# Designing an antibody Fv against a putative secreted protein from Enterobacterales

Target sequence: MGKQQTLLKQAQQAWIALRDADCAFLASGAEGGSMQPMLVSQCMTDKSVERESLLASLLQCEDGDQSCPLPPAN

Starting Fv: VH: EVQLVESGAEVKKPGSSVKVSCKASGYTLNKYALHWVRQAPGQGLEWMGGILPKFDFTYYAQKFQGRVTITADESTSTAYMELSSLRSEDTAVYYCARYDLRPGSYEVVWGQGTTVTVSS VL: QSALTQPASVSGSLGQSVTISCTGTSSGVLGYHLVSWYQQHPGKAPNLMIYETKRASGVSNRFSGSKSGNTASLTISGLQAEDEADYYCSSSEFLLHHVFGGGTKLTVL

The predicted pose of the binder on its target:
């Protein structure tokens, strides 16, 4: 597995851990209430859509495109 | 116009392998996720795996782990799915699909499907 | 097979509305995974209709999707003959996991 593939795998694993923790934290004000599961679910969905959009954008990067947040792999 | 054209139908014996090709035109293969989905006769859709070609990053459904290999060749604009140790249950139509899930796009383009028949 | 359960068939009359359900087999499955809906006419490849609650490019506003808890729903209003097809929900997580429901055959009466 190349270095970029390994870094992407690690980034996804870390992002999942962050997503889960953030959503648990952001919904903590409703803990024990009937709304807490719904708030966690909405948070998870919103962050997951955002992450898929980011990955889709990274695929669009051209070699040498300085407007792209990440350089393409060689 | 974005198009995915798959290779022709195949008849295979149990225990052999099949490699289906998916030729992309109208877009740059490396810029989009590409998935393989199959459908046995009279059955539902079943996801097999996908690739982010730019990063050569693949992920496979657990059911097919160890039997499926997905690759992409940007120089020929062609993706491949190879399924080994074929069984009669692998008789199906095999689709490639290019996903564009950027906001405002939400589009999936499918190949025409490749019929693979596994029989003695 | 599938962690997503759909009714095998549903039917509705021209001009009516119909709802197709998709339920995860584990508590919270759809709450943590992105849900999509596909339409498939006989002999043809599937078409993406809904990504989460957003319609895919070119899809009529007669199609809408919703999700609550472990259940997602596709609602088709103003049924037309062309809506007769198989419908699949799917649940995905970034190419790490993708699963289709068993499919629902919609018959337009």

The site on this putative secreted protein is mostly helical. The heavy chain covers L8 and L59, with polar contacts to Q5, Q60, C61 and E62. The light chain lies along the stretch from M44 to E52 and reaches W15 and R19.

Binder residues carry the prefix H: (heavy) or L: (light), target residues have none, and numbering is sequential along each chain. All structures and outcomes here are computed rather than measured, so real binding may differ.

## H:N30D/H:A33D/H:L52F/H:R102Y

The variant H:N30D/H:A33D/H:L52F/H:R102Y ranks far worse than the starting design. Originally H:L52 rests on L59, H:N30 and H:A33 graze it, and H:R102 lies against Q60. The mutated Fv cannot be placed reliably. Acidic groups beside the hydrophobic L59 may be costly, but no individual mutation can be blamed.

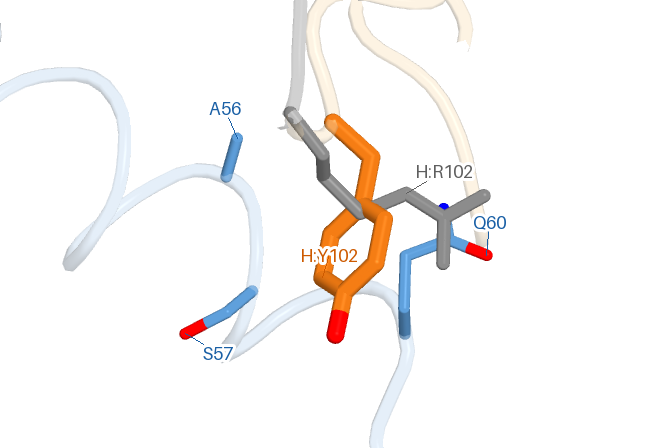
H:R102Y beside A56, S57 and Q60, with the old side chain gray, the new one orange and target residues blue. Dashes in these pictures mark polar contacts in a single prediction; only those that persist from model to model count as bonds in the text.

## L:G31S

L:G31S is predicted to be neutral and is not kept. This CDR-L1 glycine skims S41, M44 and T45, while serine brushes only S41. There seems to be room for a small side chain, but little to gain from it.

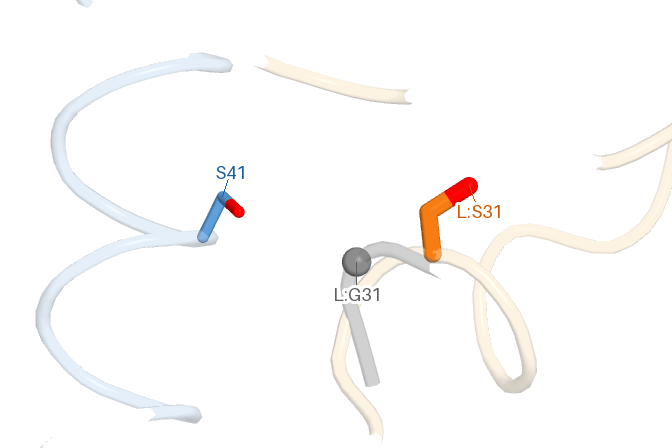
L:G31S next to target S41.

## H:K31V/H:F57D

H:K31V/H:F57D is expected to hurt badly. H:K31 in CDR-H1 forms a salt bridge with E62 and a backbone hydrogen bond to Q60, while H:F57 in CDR-H2 covers L8 and K9. The variant has no dependable pose. Losing the positive charge, the aromatic ring or both could be responsible.

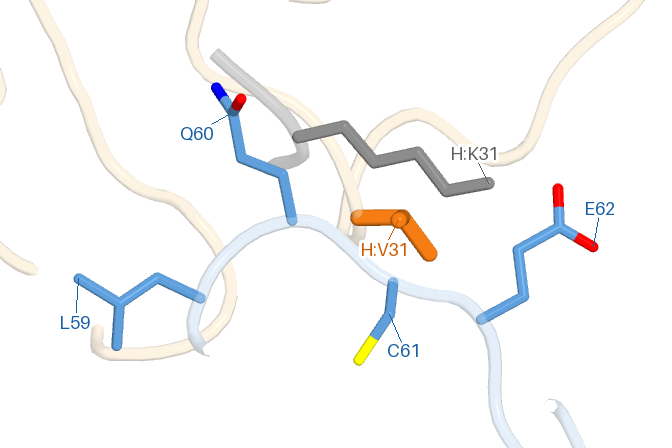
H:K31V with target L59, Q60, C61 and E62.

## H:N30S

H:N30S ranks level with the starting design, which stays the running best. Asparagine and serine both make only glancing contact with L59, consistent with a peripheral role for this CDR-H1 position.

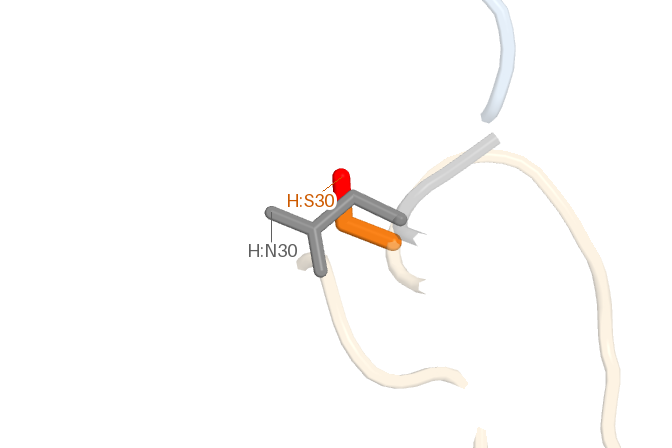
H:N30S, with no target residue near enough to be drawn.

## H:F57Y/L:L95Y

The pair H:F57Y/L:L95Y is predicted to be harmless, with no gain to carry forward. H:Y57 covers L8 and K9 as phenylalanine does. In CDR-L3, L:L95 has no stable contact and its replacement only brushes Q12, so the interface changes little.

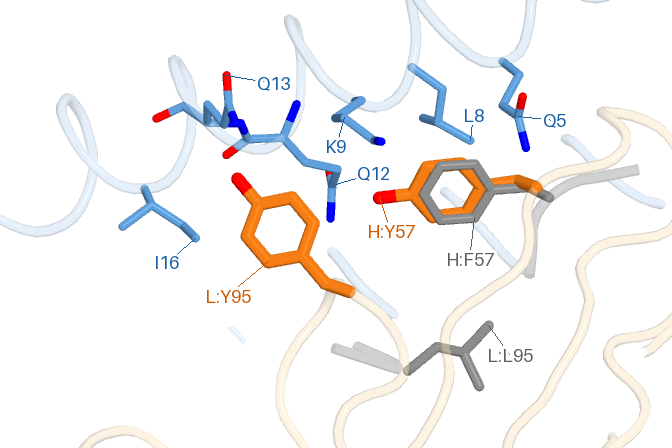
H:F57Y/L:L95Y among target Q5, L8, K9, Q12, Q13 and I16.

## H:D56E

H:D56E leaves the ranking about where it is and is set aside. This CDR-H2 residue hydrogen-bonds to Q5 through its backbone, which glutamate does too. The neighbouring H:F55 loses contact with Q4 at no evident cost.

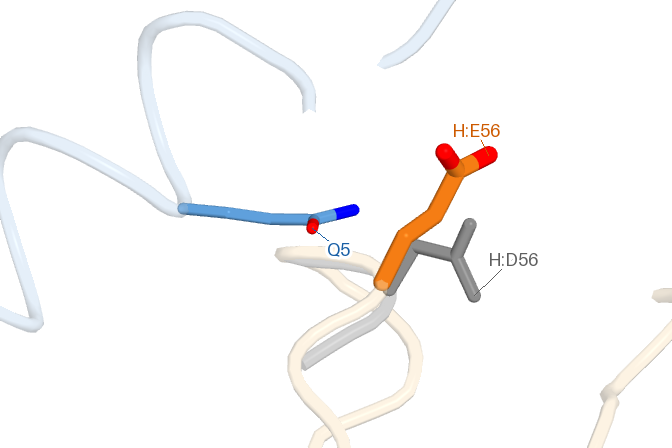
H:D56E beside target Q5.

## H:D56N/L:Y32G

H:D56N/L:Y32G is predicted to be neutral and is not adopted. Asparagine also preserves the backbone bond to Q5. In CDR-L1, glycine gives up the ring's contact with M44 but makes a backbone hydrogen bond to R19, and L:L95 now meets L55. These gains may offset the loss.

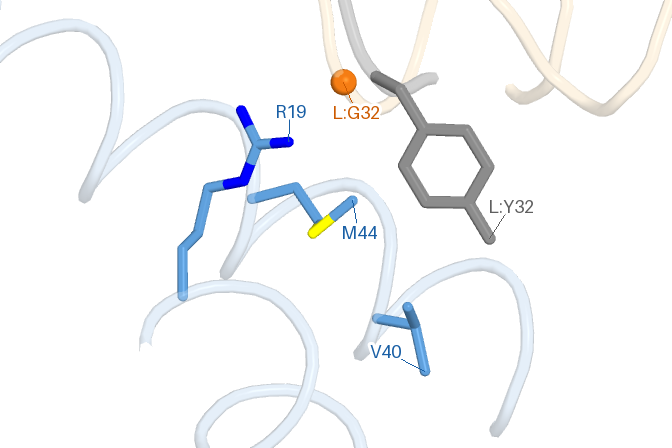
L:Y32G with target R19, V40 and M44.

## H:A33W/L:G31L/L:Y32W/L:Y51F

H:A33W/L:G31L/L:Y32W/L:Y51F is predicted to be strongly deleterious, and no trustworthy complex emerges. It adds bulk at H:A33, near L59, and at L:G31 and L:Y32, near M44. It also removes the hydroxyl from framework residue L:Y51, a hydrogen-bond partner of target E52. Crowding and the lost bond are both plausible causes.

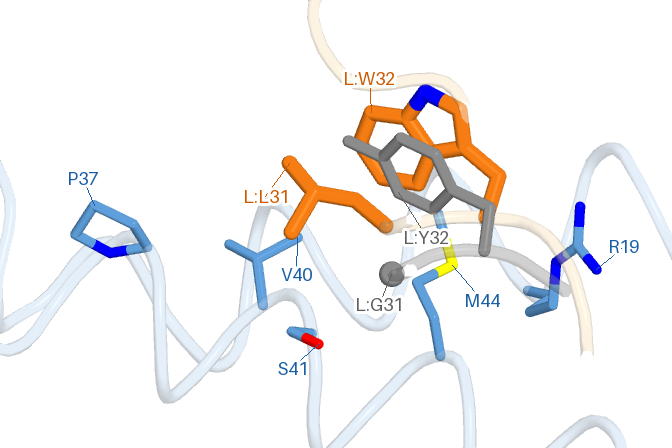
L:G31L/L:Y32W near target R19, P37, V40, S41 and M44.

## H:K54H/L:G31D

With H:K54H/L:G31D, the Fv ranks far worse and its placement becomes uncertain. H:K54 in CDR-H2 lies along L59 and C61 and hydrogen-bonds to the C61 backbone. Histidine may lack that reach, or aspartate may fit poorly near S41, M44 and T45.

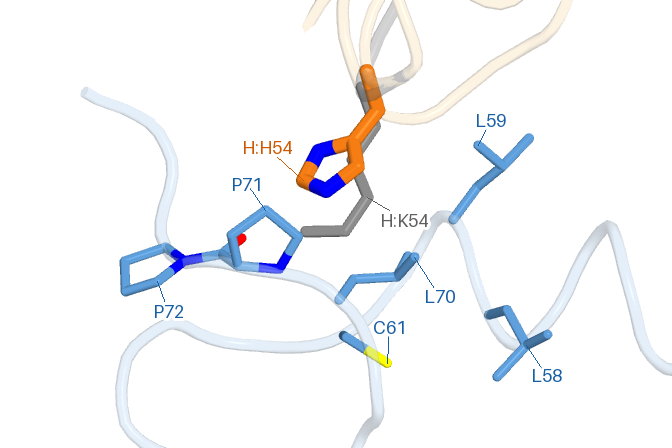
H:K54H with target L58, L59, C61, L70, P71 and P72.

## L:F94V/L:L95Y

L:F94V/L:L95Y ranks better and becomes the running best. Valine retains the phenylalanine's contacts with W15, R51 and E52 and adds S48, while its backbone hydrogen bond goes to Q12 instead of E52. L:Y95 settles against E52 and L55, and L:Y32 gains V40.

Beside L:F94, the same tyrosine only brushes Q12. The smaller valine may therefore let CDR-L3 sit differently and bring the ring onto the helix, though valine is not tested without it.

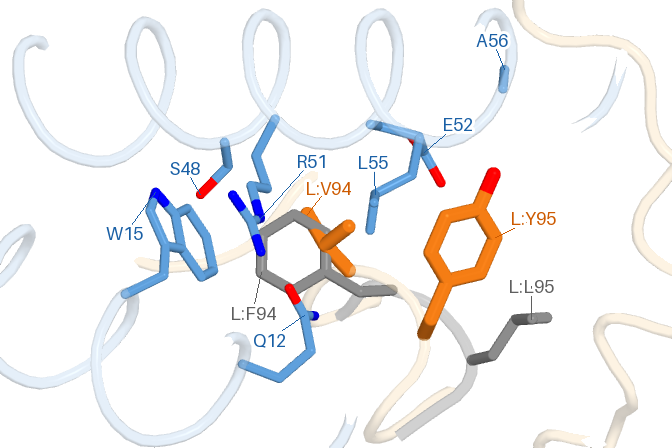
L:F94V/L:L95Y among target Q12, W15, S48, R51, E52, L55 and A56.

## H:K54Y/L:G31R/L:Y32G/L:Y95N

Against the new running best, H:K54Y/L:G31R/L:Y32G/L:Y95N is predicted to be very harmful. It removes the lysine that bonds to C61, the ring on V40, S41 and M44, and the ring on E52 and L55, while putting a long charged side chain near S41. With no reliable pose, these effects cannot be separated.

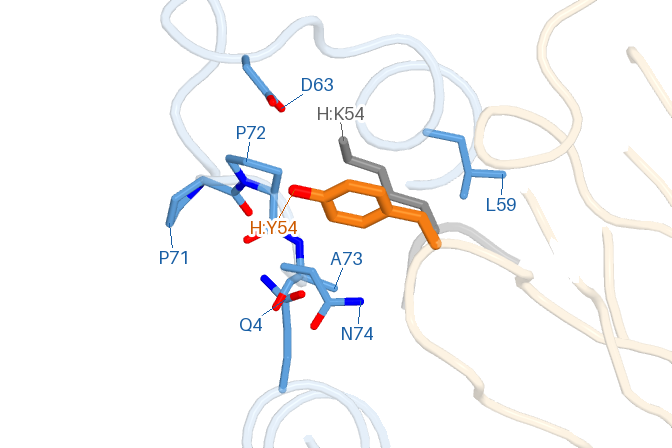
H:K54Y laid onto the earlier design's pose, near target Q4, L59, D63 and P71 to N74.

## L:V94M

L:V94M is expected to hurt, so valine stays. Methionine still meets W15, S48 and R51 but loses E52 and the backbone bond to Q12. Farther away, H:P103 leaves S53 and L:E52 leaves T45, suggesting that the longer side chain shifts how the Fv sits.

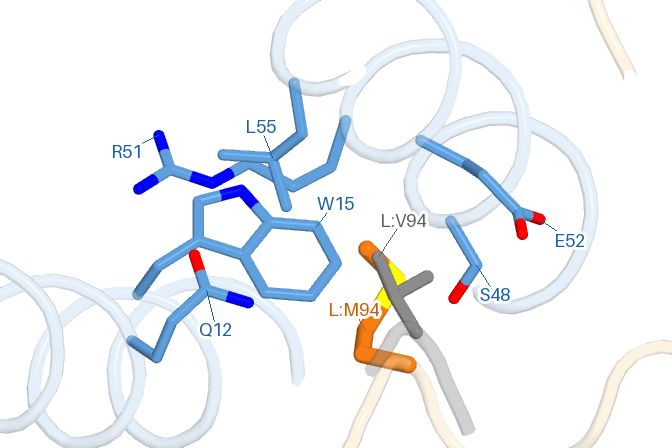
L:V94M with target Q12, W15, S48, R51, E52 and L55.

## H:F57Y

H:F57Y alone is predicted to be beneficial and joins the running best. Either ring covers L8 and K9, and elsewhere H:K54 regains its packing against C61. The local contacts do not explain the improvement. Since the earlier pairing with L:L95Y is neutral, the benefit may depend on the rest of the design.

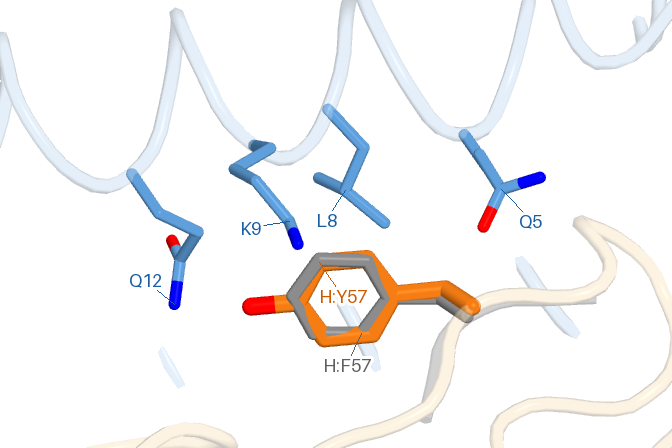
H:F57Y beside target Q5, L8, K9 and Q12.

## H:A33P/H:P103Y/L:L96T/L:H97D

H:A33P/H:P103Y/L:L96T/L:H97D is predicted to be helpful, and all four mutations are carried forward. H:P33 sits against L59, which alanine only grazes. In CDR-H3, H:Y103 keeps the contact with S53, extends to V49 and adds a backbone hydrogen bond to S53, possibly using the amide hydrogen that proline lacks.

In CDR-L3, L:T96 largely gives up leucine's contact with I16, and neither L:H97 nor L:D97 steadily meets the target. Elsewhere H:K31 gains L59, L:Y32 rests on S41 and L:Y51 gains V49, while H:K54 loses its packing against C61. The contacts point toward the heavy-chain mutations, but the result belongs to the whole set.

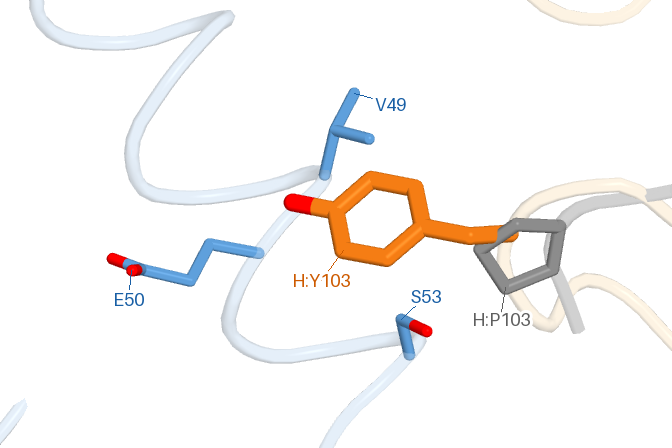
H:P103Y with target V49, E50 and S53.

## H:Y57W/L:Y32F

H:Y57W/L:Y32F ranks far worse than the running best. Tryptophan still covers L8 and K9, whereas L:F32 keeps M44 but loses V40 and S41. The missing hydroxyl may matter, yet the starting design tolerates L:Y32G alongside H:D56N, so the bulkier tryptophan is also a suspect.

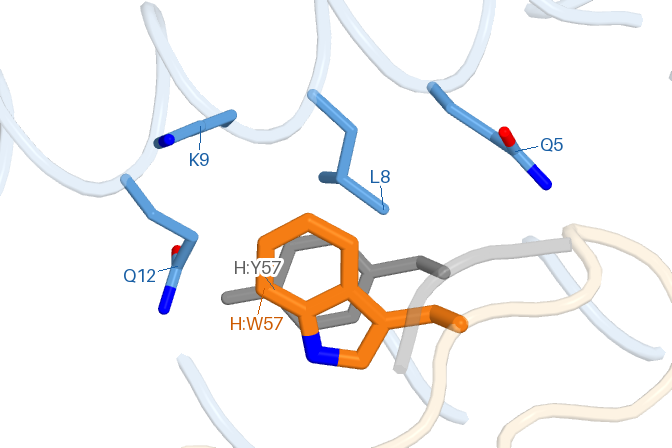
H:Y57W near target Q5, L8, K9 and Q12.

## L:Y95G

L:Y95G is predicted to be deleterious. The tyrosine lies on E52 and L55 and hydrogen-bonds to the E52 backbone, whereas glycine merely skims Q12. H:Y103 also loses its packing against V49 and S53, and L:Y32 leaves S41. The ring probably helps seat both chains on the helix.

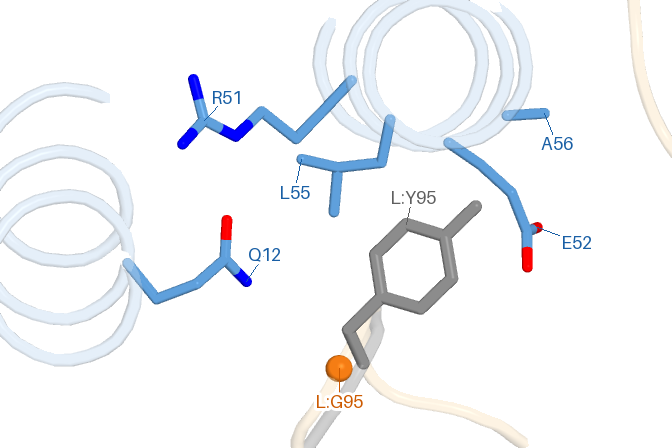
L:Y95G with target Q12, R51, E52, L55 and A56.

## H:Y57D

H:Y57D is expected to hurt severely. Aspartate stays against L8 and K9, reaches Q5 and forms a salt bridge with K9. In addition, L:H33 gains M44 and T45, and L:Y95 gains A56. However, H:K31 leaves L59, H:F55 leaves L58, and L:G31 loses its backbone bond to S41. A charge pair apparently cannot replace an aromatic face over L8, which also fits the result for H:K31V/H:F57D.

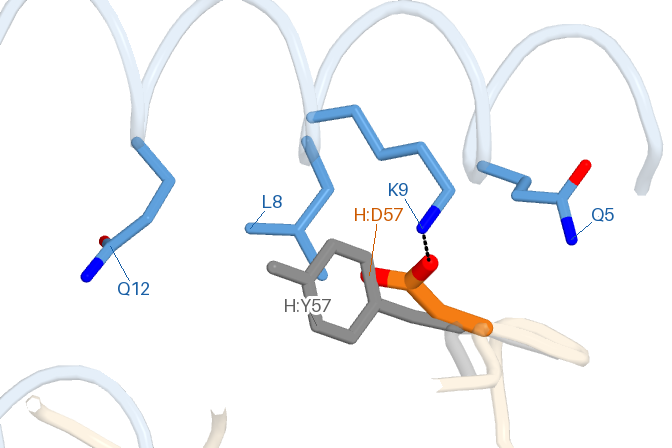
H:Y57D beside target Q5, L8, K9 and Q12.

## L:T96I

L:T96I ranks about the same, and threonine is retained. Isoleucine restores close contact with I16, and H:Y57 picks up Q5. Extra hydrophobic contact at I16 seems to add little.

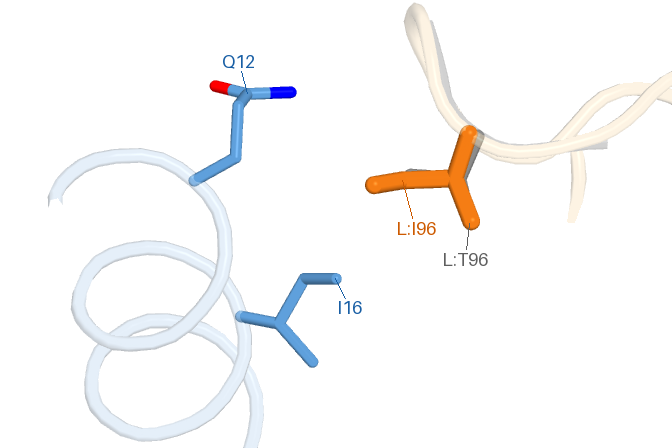
L:T96I next to target Q12 and I16.

## The resulting design

The best design overall carries H:A33P/H:F57Y/H:P103Y/L:F94V/L:L95Y/L:L96T/L:H97D. It ranks far better than the start, and its interface is predicted with confidence.

Final Fv: VH: EVQLVESGAEVKKPGSSVKVSCKASGYTLNKYPLHWVRQAPGQGLEWMGGILPKFDYTYYAQKFQGRVTITADESTSTAYMELSSLRSEDTAVYYCARYDLRYGSYEVVWGQGTTVTVSS VL: QSALTQPASVSGSLGQSVTISCTGTSSGVLGYHLVSWYQQHPGKAPNLMIYETKRASGVSNRFSGSKSGNTASLTISGLQAEDEADYYCSSSEVYTDHVFGGGTKLTVL

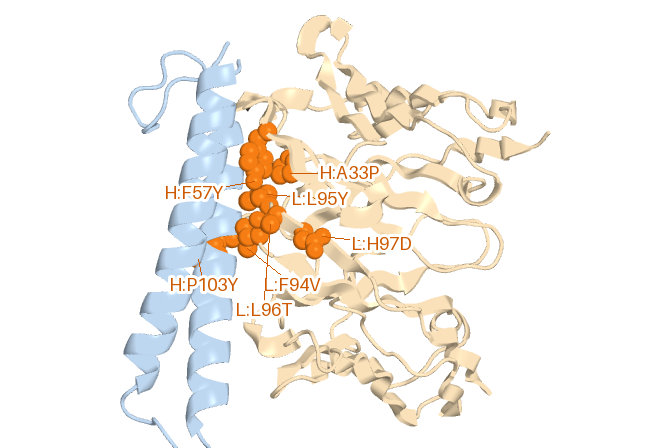
The final complex, with the target pale blue, the binder pale orange and side chains that differ from the start as orange spheres.

## What the predictions favor

Single mutations give the clearest guidance. The predictions favor tyrosine at H:57 over L8 and K9, a compact valine at L:94 against W15, S48, R51 and E52, and tyrosine at L:95 on E52 and L55. H:P33 on L59 and H:Y103 on V49 and S53 are favored as part of a group.

Around these, the modelled interface uses hydrophobic H:L52 and H:F55 on L59, salt bridges from H:K31 to E62 and L:E93 to R19, and hydrogen bonds from H:K54 to C61 and L:Y51 to E52. L:Y32 covers V40, S41 and M44. None is tested alone, so keeping them is a precaution. H:30, H:56 and L:96 accept the modest changes tried, and L:31 accepts serine.

The predictions argue against aspartate at H:57 despite its salt bridge, methionine at L:94, glycine at L:95, and H:Y57W combined with L:Y32F. Bulky or charged residues at L:31 and replacements for H:K54 also deserve caution, although they appear only alongside other mutations in variants that rank far worse.